Swaps in a nanobody against 8-oxo-dGTP diphosphatase

The target is a bacterial 8-oxo-dGTP diphosphatase: MASKRPTWIPVVTAMIRKGDHVLVGKRPEGHTLAGQWEFPGGKIEIGESPEEALARELQEELGIEAEVGEIQLACTHSYPEVGILLVFFEVRFWKGEPKPVHHTELKWILPEELAKIEIPEANRRLLPKIMELLS

The starting binder is a 119-residue nanobody: QVQLQESGGGLVQAGGSLRLSCAASGSTFGIYSMGWYRQAPGKEREFVAAIIDDGSTLYRDSVKGRFTISRDNAKNTVYLQMNSLKPEDTAVYYCAALKWDGQYLEPYWGQGTQVTVSS

Predicted structure:
């Protein structure tokens, strides 16, 4: 079988905002990034819009029925054989109370606190842009 | 957790062949790709080849036509057949796997196996 061009996998992520605070979740046990904090989100599946995917992920991970807002940032992270297209959405409205269905812990933090907690390296490189968007 | 165990490294004369194997065990669900990187003394680790879960392959240009990556679909095992070996292929070869972990692809590494090609 001949080699093909690397595939890009789209991932959607939510900046869920309540007042001046944003919601982060602590990654579950059982992998190398366990205990680091992340914004909720996941892979877009075939047949979904980005907004549908994010709504589904937020229901699955947090148990909320979210109104997906505007795209805030799009960026890439890649390996030789595959790339990740990461799209951040703002979420300001939802029904229900966020619960740690997937994560070990949820936390509402101020944007400036993001620099003080452990986050995945991919997000750490984006931190200046993320903090500017949240300010 | 994924554990990767390499085998098949060694000393070989230029022009010779060697076959590397890498078996994945542990939490292997969600592995997107498996492949090989290599690192020569004083150099950065570089991509060699990968096979993706759909069976497609990718190679570093300098090894195309000489190296072939393949997979045993019944096992989480990949092979790197290295033919027409050259002294510049001398390196520690690392098995690598990319696995989905929530919204991230995380790399997992083997411990490495030495390949030495003498002239």
């Amino acid at each position: 079988m001949a080699s093909k061009r690397p595939t890009w996998i789209p991932v959607v992520t939510a900046m869920i905002r309540k007042g001046d605070h944003v919601l982060v979740g602590k990654r579950p046990e059982g992998h190398t990034l366990a205990g680091q904090w992340e914004f909720p989100g996941g892979k877009i599946e075939i047949g979904e819009s980005p907004e549908e995917a994010l709504a589904r992920e937020l229901q699955e991970e947090l148990g909320i029925e979210a109104e997906v807002g505007e795209i805030q940032l799009a960026c890439t992270h890649s390996y030789p054989e595959v790339g990740i297209l990461l799209v951040f959405f703002e979420v300001r409205f939802w029904k229900g109370e966020p619960k740690p269905v997937h994560h070990t812990e949820l936390k509402w933090i101020l944007p400036e606190e993001l620099a003080k907690i452990e986050i995945p390296e991919a997000n750490r490189r984006l931190l200046p842009k993320i903090m500017e968007l949240l300010s | 957790q994924v554990q990767l165990q390499e085998s098949g490294g060694g000393l070989v004369q230029a022009g010779g062949s060697l076959r590397l194997s890498c078996a994945a065990s542990g939490s292997t669900f969600g592995i997107y790709s498996m492949g090989w990187y290599r690192q020569a003394p004083g150099k950065e680790r570089e991509f060699v080849a990968a096979i993706i879960d759909d069976g497609s392959t990718l190679y570093r240009d300098s090894v195309k036509g000489r190296f072939t990556i393949s997979r045993d679909n019944a096992k989480n095992t990949v092979y790197l057949q290295m033919n027409s070996l050259k002294p510049e292929d001398t390196a520690v070869y690392y098995c690598a796997a990319l696995k989905w972990d929530g919204q991230y692809l995380e790399p997992y590494w083997g411990q490495g196996t030495q390949v030495t090609v003498s002239s």

Numbering runs sequentially along each chain, with no antibody scheme. All structures and binding outcomes here are computed, not measured.

The site is mostly strands and loops. The nanobody's CDR1, CDR2 and nearby framework gather around target Pro80, Glu81 and Val82, and CDR2 also meets target Lys4. CDR3 covers the target's hydrophobic Ile9, Val11 and Ile84, and extends to its Arg27 and its loop from His31 to Leu33.

1. The first swap, Y59R, replaces a CDR2 tyrosine that has no stable contact with the target. Carrying it, the binder is predicted to bind like the starting design, which remains the current lead. The arginine finds no lasting partner either, which probably explains the tie.

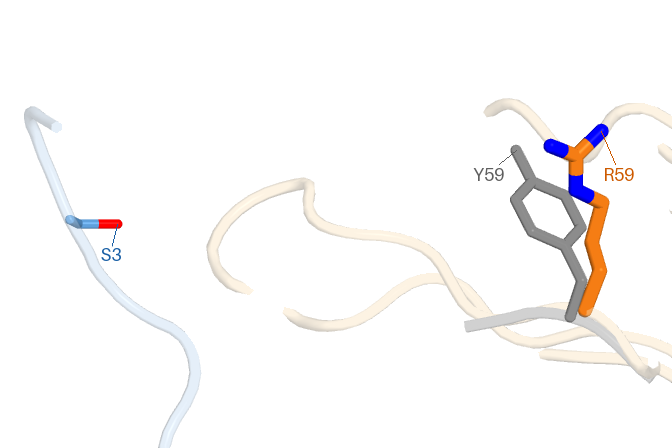
Y59R near target Ser3, with the old side chain gray, the new one orange and the target's residues blue. The close-ups each come from a single predicted structure, whose polar contacts are dashed; the text goes by what most predictions agree on, which may be fewer bonds.

2. I52Y and L58Y replace CDR2 residues that both rest against target Glu81, the leucine also touching target Pro80. The computed verdict is beneficial, and this design becomes the current lead. Binder Tyr52 meets target Lys4 and Glu81 and hydrogen-bonds to the latter's backbone, while binder Tyr58 lies against target Pro6 and Glu81. Binder Tyr37 also replaces binder Ser33 in bonding to that glutamate. The broader rings may cover this surface better, though neither can be credited alone.

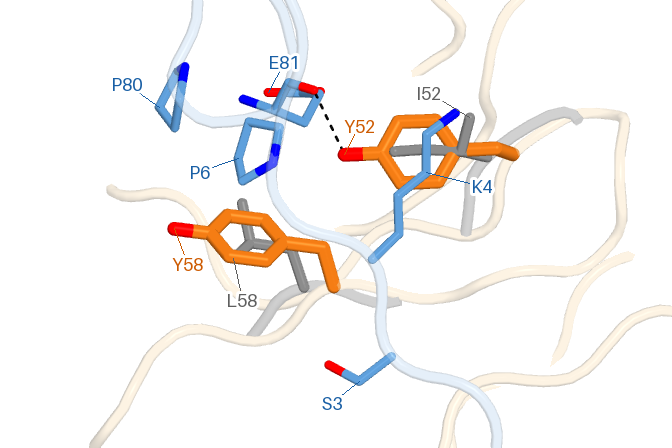
I52Y and L58Y with target Lys4, Pro6, Pro80 and Glu81.

3. D54L replaces an aspartate that now only grazes target Lys4, and Y59F alters the unengaged tyrosine. Predicted affinity falls, so both are dropped. Binder Leu54 makes no lasting contact, Phe59 just brushes target Ser3, and binder Tyr37 lets go of target Glu81. Removing a negative charge near the lysine may contribute.

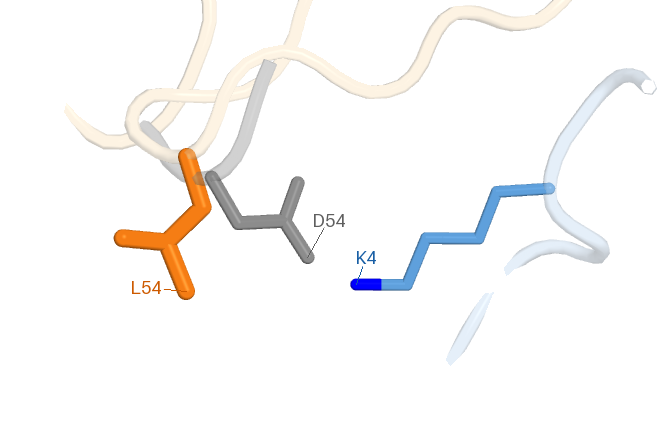
D54L beside target Lys4.

4. Y52F changes the tyrosine bonded to the backbone of target Glu81, and E106V a CDR3 glutamate lying against target Thr32 and Leu33. The design is expected to bind about as well as the current lead and is not kept. Binder Phe52 holds its packing without the hydrogen bond, suggesting the bond is dispensable, and Val106 retains contact with target Leu33.

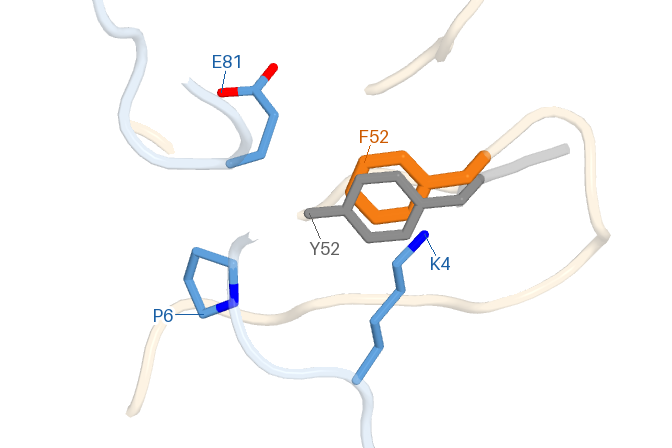
Y52F with target Lys4, Pro6 and Glu81.

5. Y58I removes the ring against target Pro6 and Glu81, while G102K replaces a CDR3 glycine skimming target Gly42 and Lys43. In silico, affinity declines sharply, and the current lead stands. Binder Ile58 keeps only target Pro6. The new lysine forms a salt bridge with target Glu38 and bonds to nearby backbone, but the pose shifts and binder Tyr32 loses target Ile9 and Val82. Accommodating the lysine may cost more than it gains, although the lost ring could also be responsible.

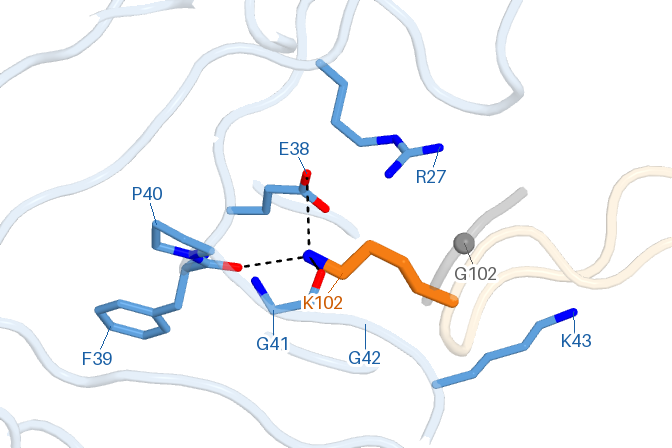
G102K with target Arg27 and the stretch from Glu38 to Lys43.

6. L105V shortens a CDR3 leucine that sits against target Val82 and Ile84, its backbone bonded to target Tyr79. For predicted binding, the swap is strongly detrimental, and it is discarded. The binder can no longer be placed reliably. Valine probably lacks the reach to fill this hydrophobic patch.

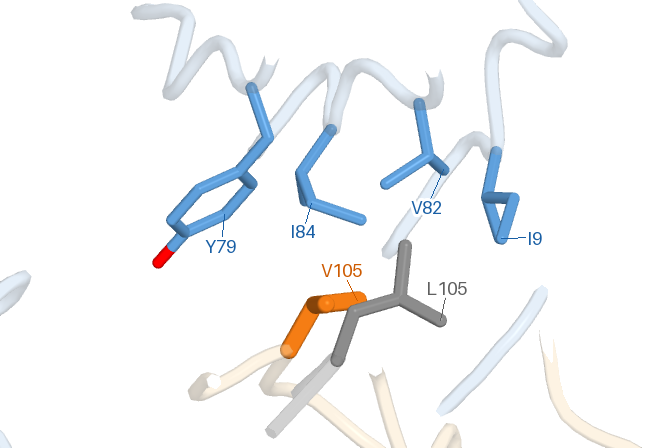
L105V with target Ile9, Tyr79, Val82 and Ile84.

7. Y58F takes the hydroxyl off the ring against target Pro6 and Glu81, and Y59M changes its idle neighbor. With both, the binder is modelled to bind like the current lead, which stays. Binder Phe58 keeps the same partners and Met59 gains none, so the ring seems to matter more than its hydroxyl.

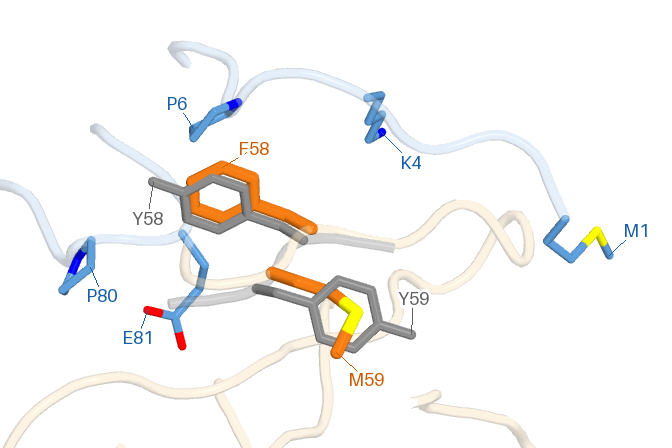
Y58F and Y59M with target Lys4, Pro6, Pro80 and Glu81.

8. S33R replaces a CDR1 serine at the edge of target Glu81, and S56D a CDR2 serine touching target Lys4. The computed verdict is heavily unfavorable, and neither is kept. Although both charges look complementary, no dependable arrangement emerges. Arginine may be too bulky for the crowded space around the glutamate, but the swaps cannot be separated.

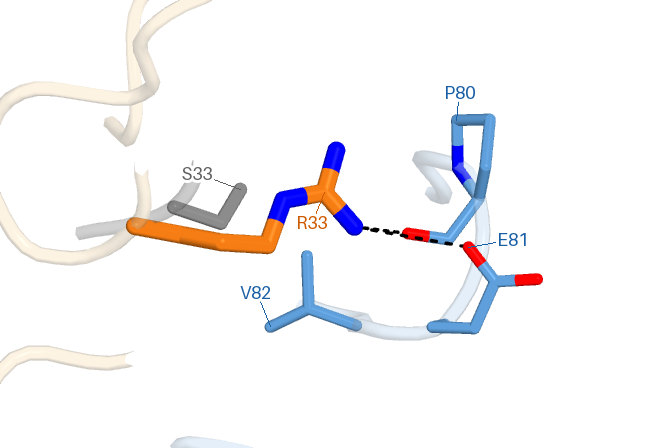
S33R with target Pro80, Glu81 and Val82.

9. Y59M, at the idle position, returns with Q103G. That CDR3 glutamine lies against target Val11 and Gly41 and bonds to the backbone of target Phe39 and Gly41. The result is a predicted loss of affinity, leaving the current lead in place. Glycine gives up those bonds and only skims target Val11 and Ile84. Since Y59M was tolerated in design 7, the missing glutamine is the likely cause.

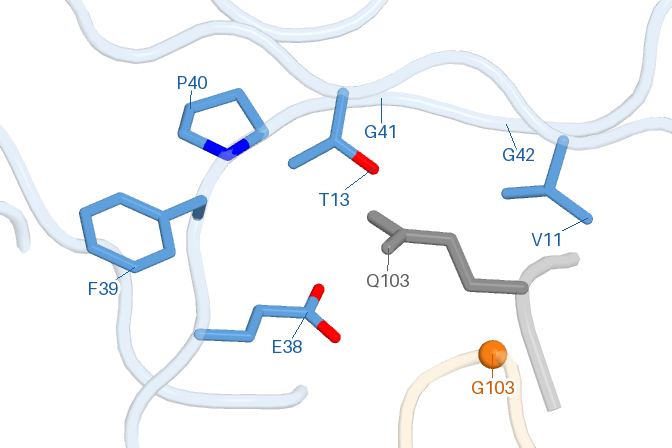
Q103G with target Val11, Thr13, Phe39 and Gly41.

10. In CDR3, K99L replaces a lysine with no regular partner, and E106T the glutamate against target Thr32 and Leu33. This design is predicted to bind more avidly and becomes the current lead. Binder Leu99 and Thr106 both settle against target Thr32. Uncharged side chains may suit this loop better, though their separate contributions are unknown.

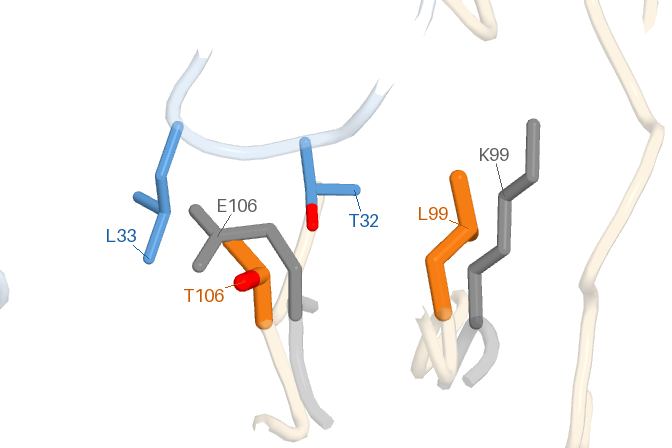
K99L and E106T with target Thr32 and Leu33.

11. T106Y puts a ring in place of the new threonine touching target Thr32. Computed affinity drops steeply, so threonine stays. The tyrosine lies against target Leu33 instead, and binder Tyr104 loses its own contact with that leucine. The larger side chain may be displacing a useful neighbor.

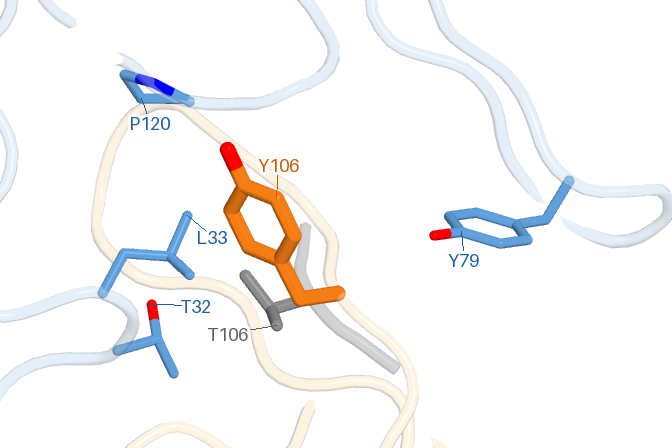
T106Y with target Thr32, Leu33, Tyr79 and Pro120.

12. S56R changes the serine beside target Lys4, and L105K the leucine nestled among target Tyr79, Val82 and Ile84. For modelled binding, the pair is severely detrimental and is dropped. There is no trustworthy placement to inspect. Either charge could be unwelcome, one beside a lysine and the other on a hydrophobic surface.

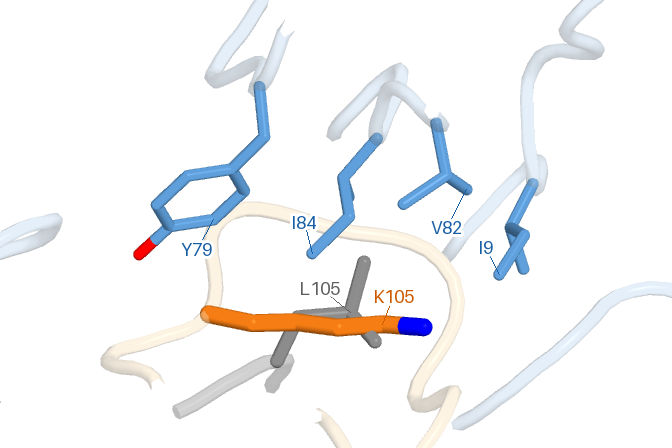
L105K, overlaid on the earlier design's pose, with target Ile9, Tyr79, Val82 and Ile84.

13. L105K, at that same hydrophobic patch, now comes with T57S, at a CDR2 threonine whose backbone pairs with that of target Ala2 and Lys4. Carrying these, the binder is predicted to bind far worse than the current lead, which stands. Its placement is again uncertain. Serine should preserve backbone bonding, so suspicion falls on the lysine shared with design 12.

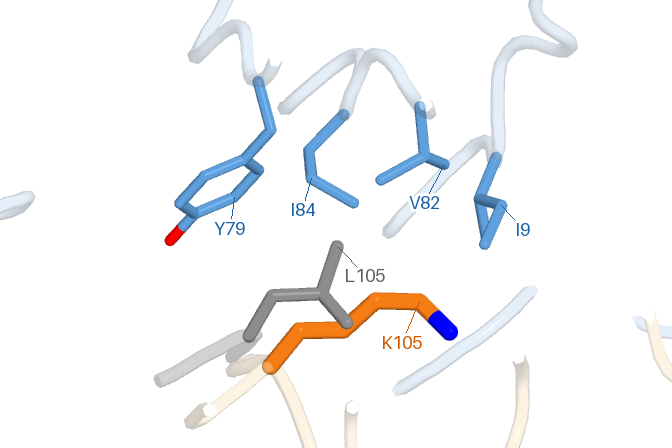
L105K with target Ile9, Tyr79, Val82 and Ile84.

14. Y52G removes the whole side chain lying against target Lys4 and Glu81. The computed effect is inconsequential, and tyrosine is retained. Glycine makes no sustained contact, but binder Ser33 takes target Glu81 back from binder Tyr37, perhaps compensating. This hints that L58Y mattered more in design 2.

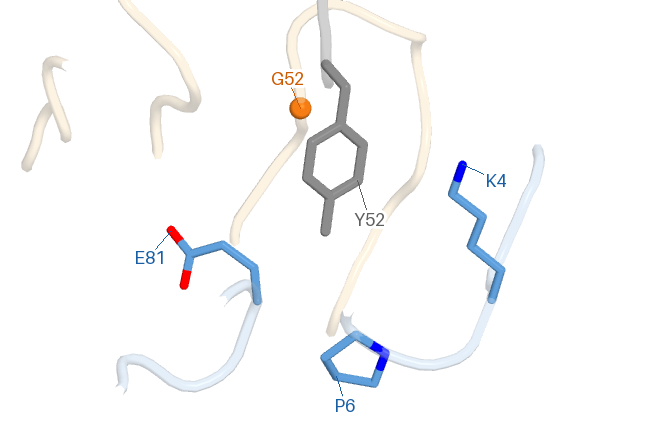
Y52G with target Lys4, Pro6 and Glu81.

15. W100F shrinks the CDR3 aromatic covering target Ile9, Val11 and Ile84. The result is a large predicted gain in affinity, making this the current lead. Binder Phe100 keeps those partners and adds target Lys43. Nearby, binder Gln103 trades its bond to target Gly41 for one to Thr13, and binder Leu105 reaches target Gly83. The smaller ring may let the whole loop seat better.

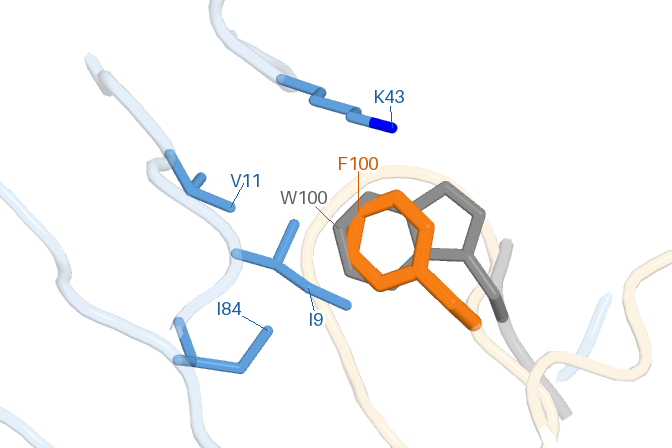
W100F with target Ile9, Val11, Lys43 and Ile84.

Design 15 is the best overall, carrying I52Y, L58Y, K99L, W100F and E106T. It is predicted to bind far better than the start, with a confidently modelled interface.

Its sequence is: QVQLQESGGGLVQAGGSLRLSCAASGSTFGIYSMGWYRQAPGKEREFVAAIYDDGSTYYRDSVKGRFTISRDNAKNTVYLQMNSLKPEDTAVYYCAALLFDGQYLTPYWGQGTQVTVSS

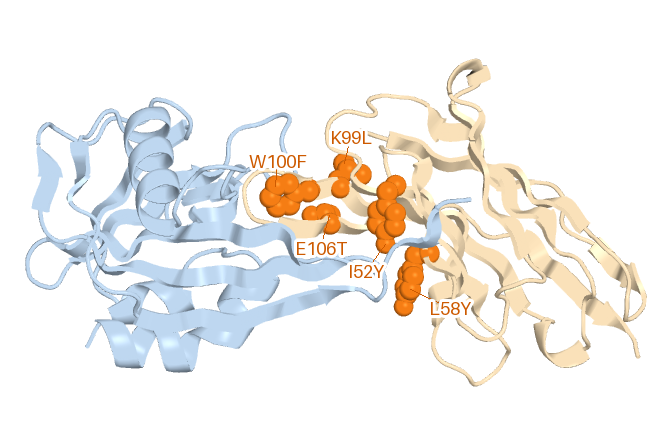
The final complex, with the target pale blue, the binder pale orange and side chains that differ from the start as orange spheres.

The predictions favor a CDR3 closely fitted to the target's hydrophobic strands. On the binder, that means phenylalanine over tryptophan at 100, leucine at 105, and glutamine at 103 to reach the target's backbone. Leucine at 99 together with a compact threonine at 106 suits target Thr32. Binder Asp101 pairs with target Arg27, and binder Tyr104 bonds to target Asn123, though neither was varied. In CDR2, an aromatic at 58 appears preferred against target Pro6 and Glu81, while binder positions 52 and 59 are tolerant.

The predictions disfavor a shorter or charged side chain at binder position 105 and a bulky ring at 106. On evidence from paired swaps only, they also favor leaving binder Ser33, Asp54, Ser56 and Gly102 alone, even where a nearby target charge seems to invite a new salt bridge.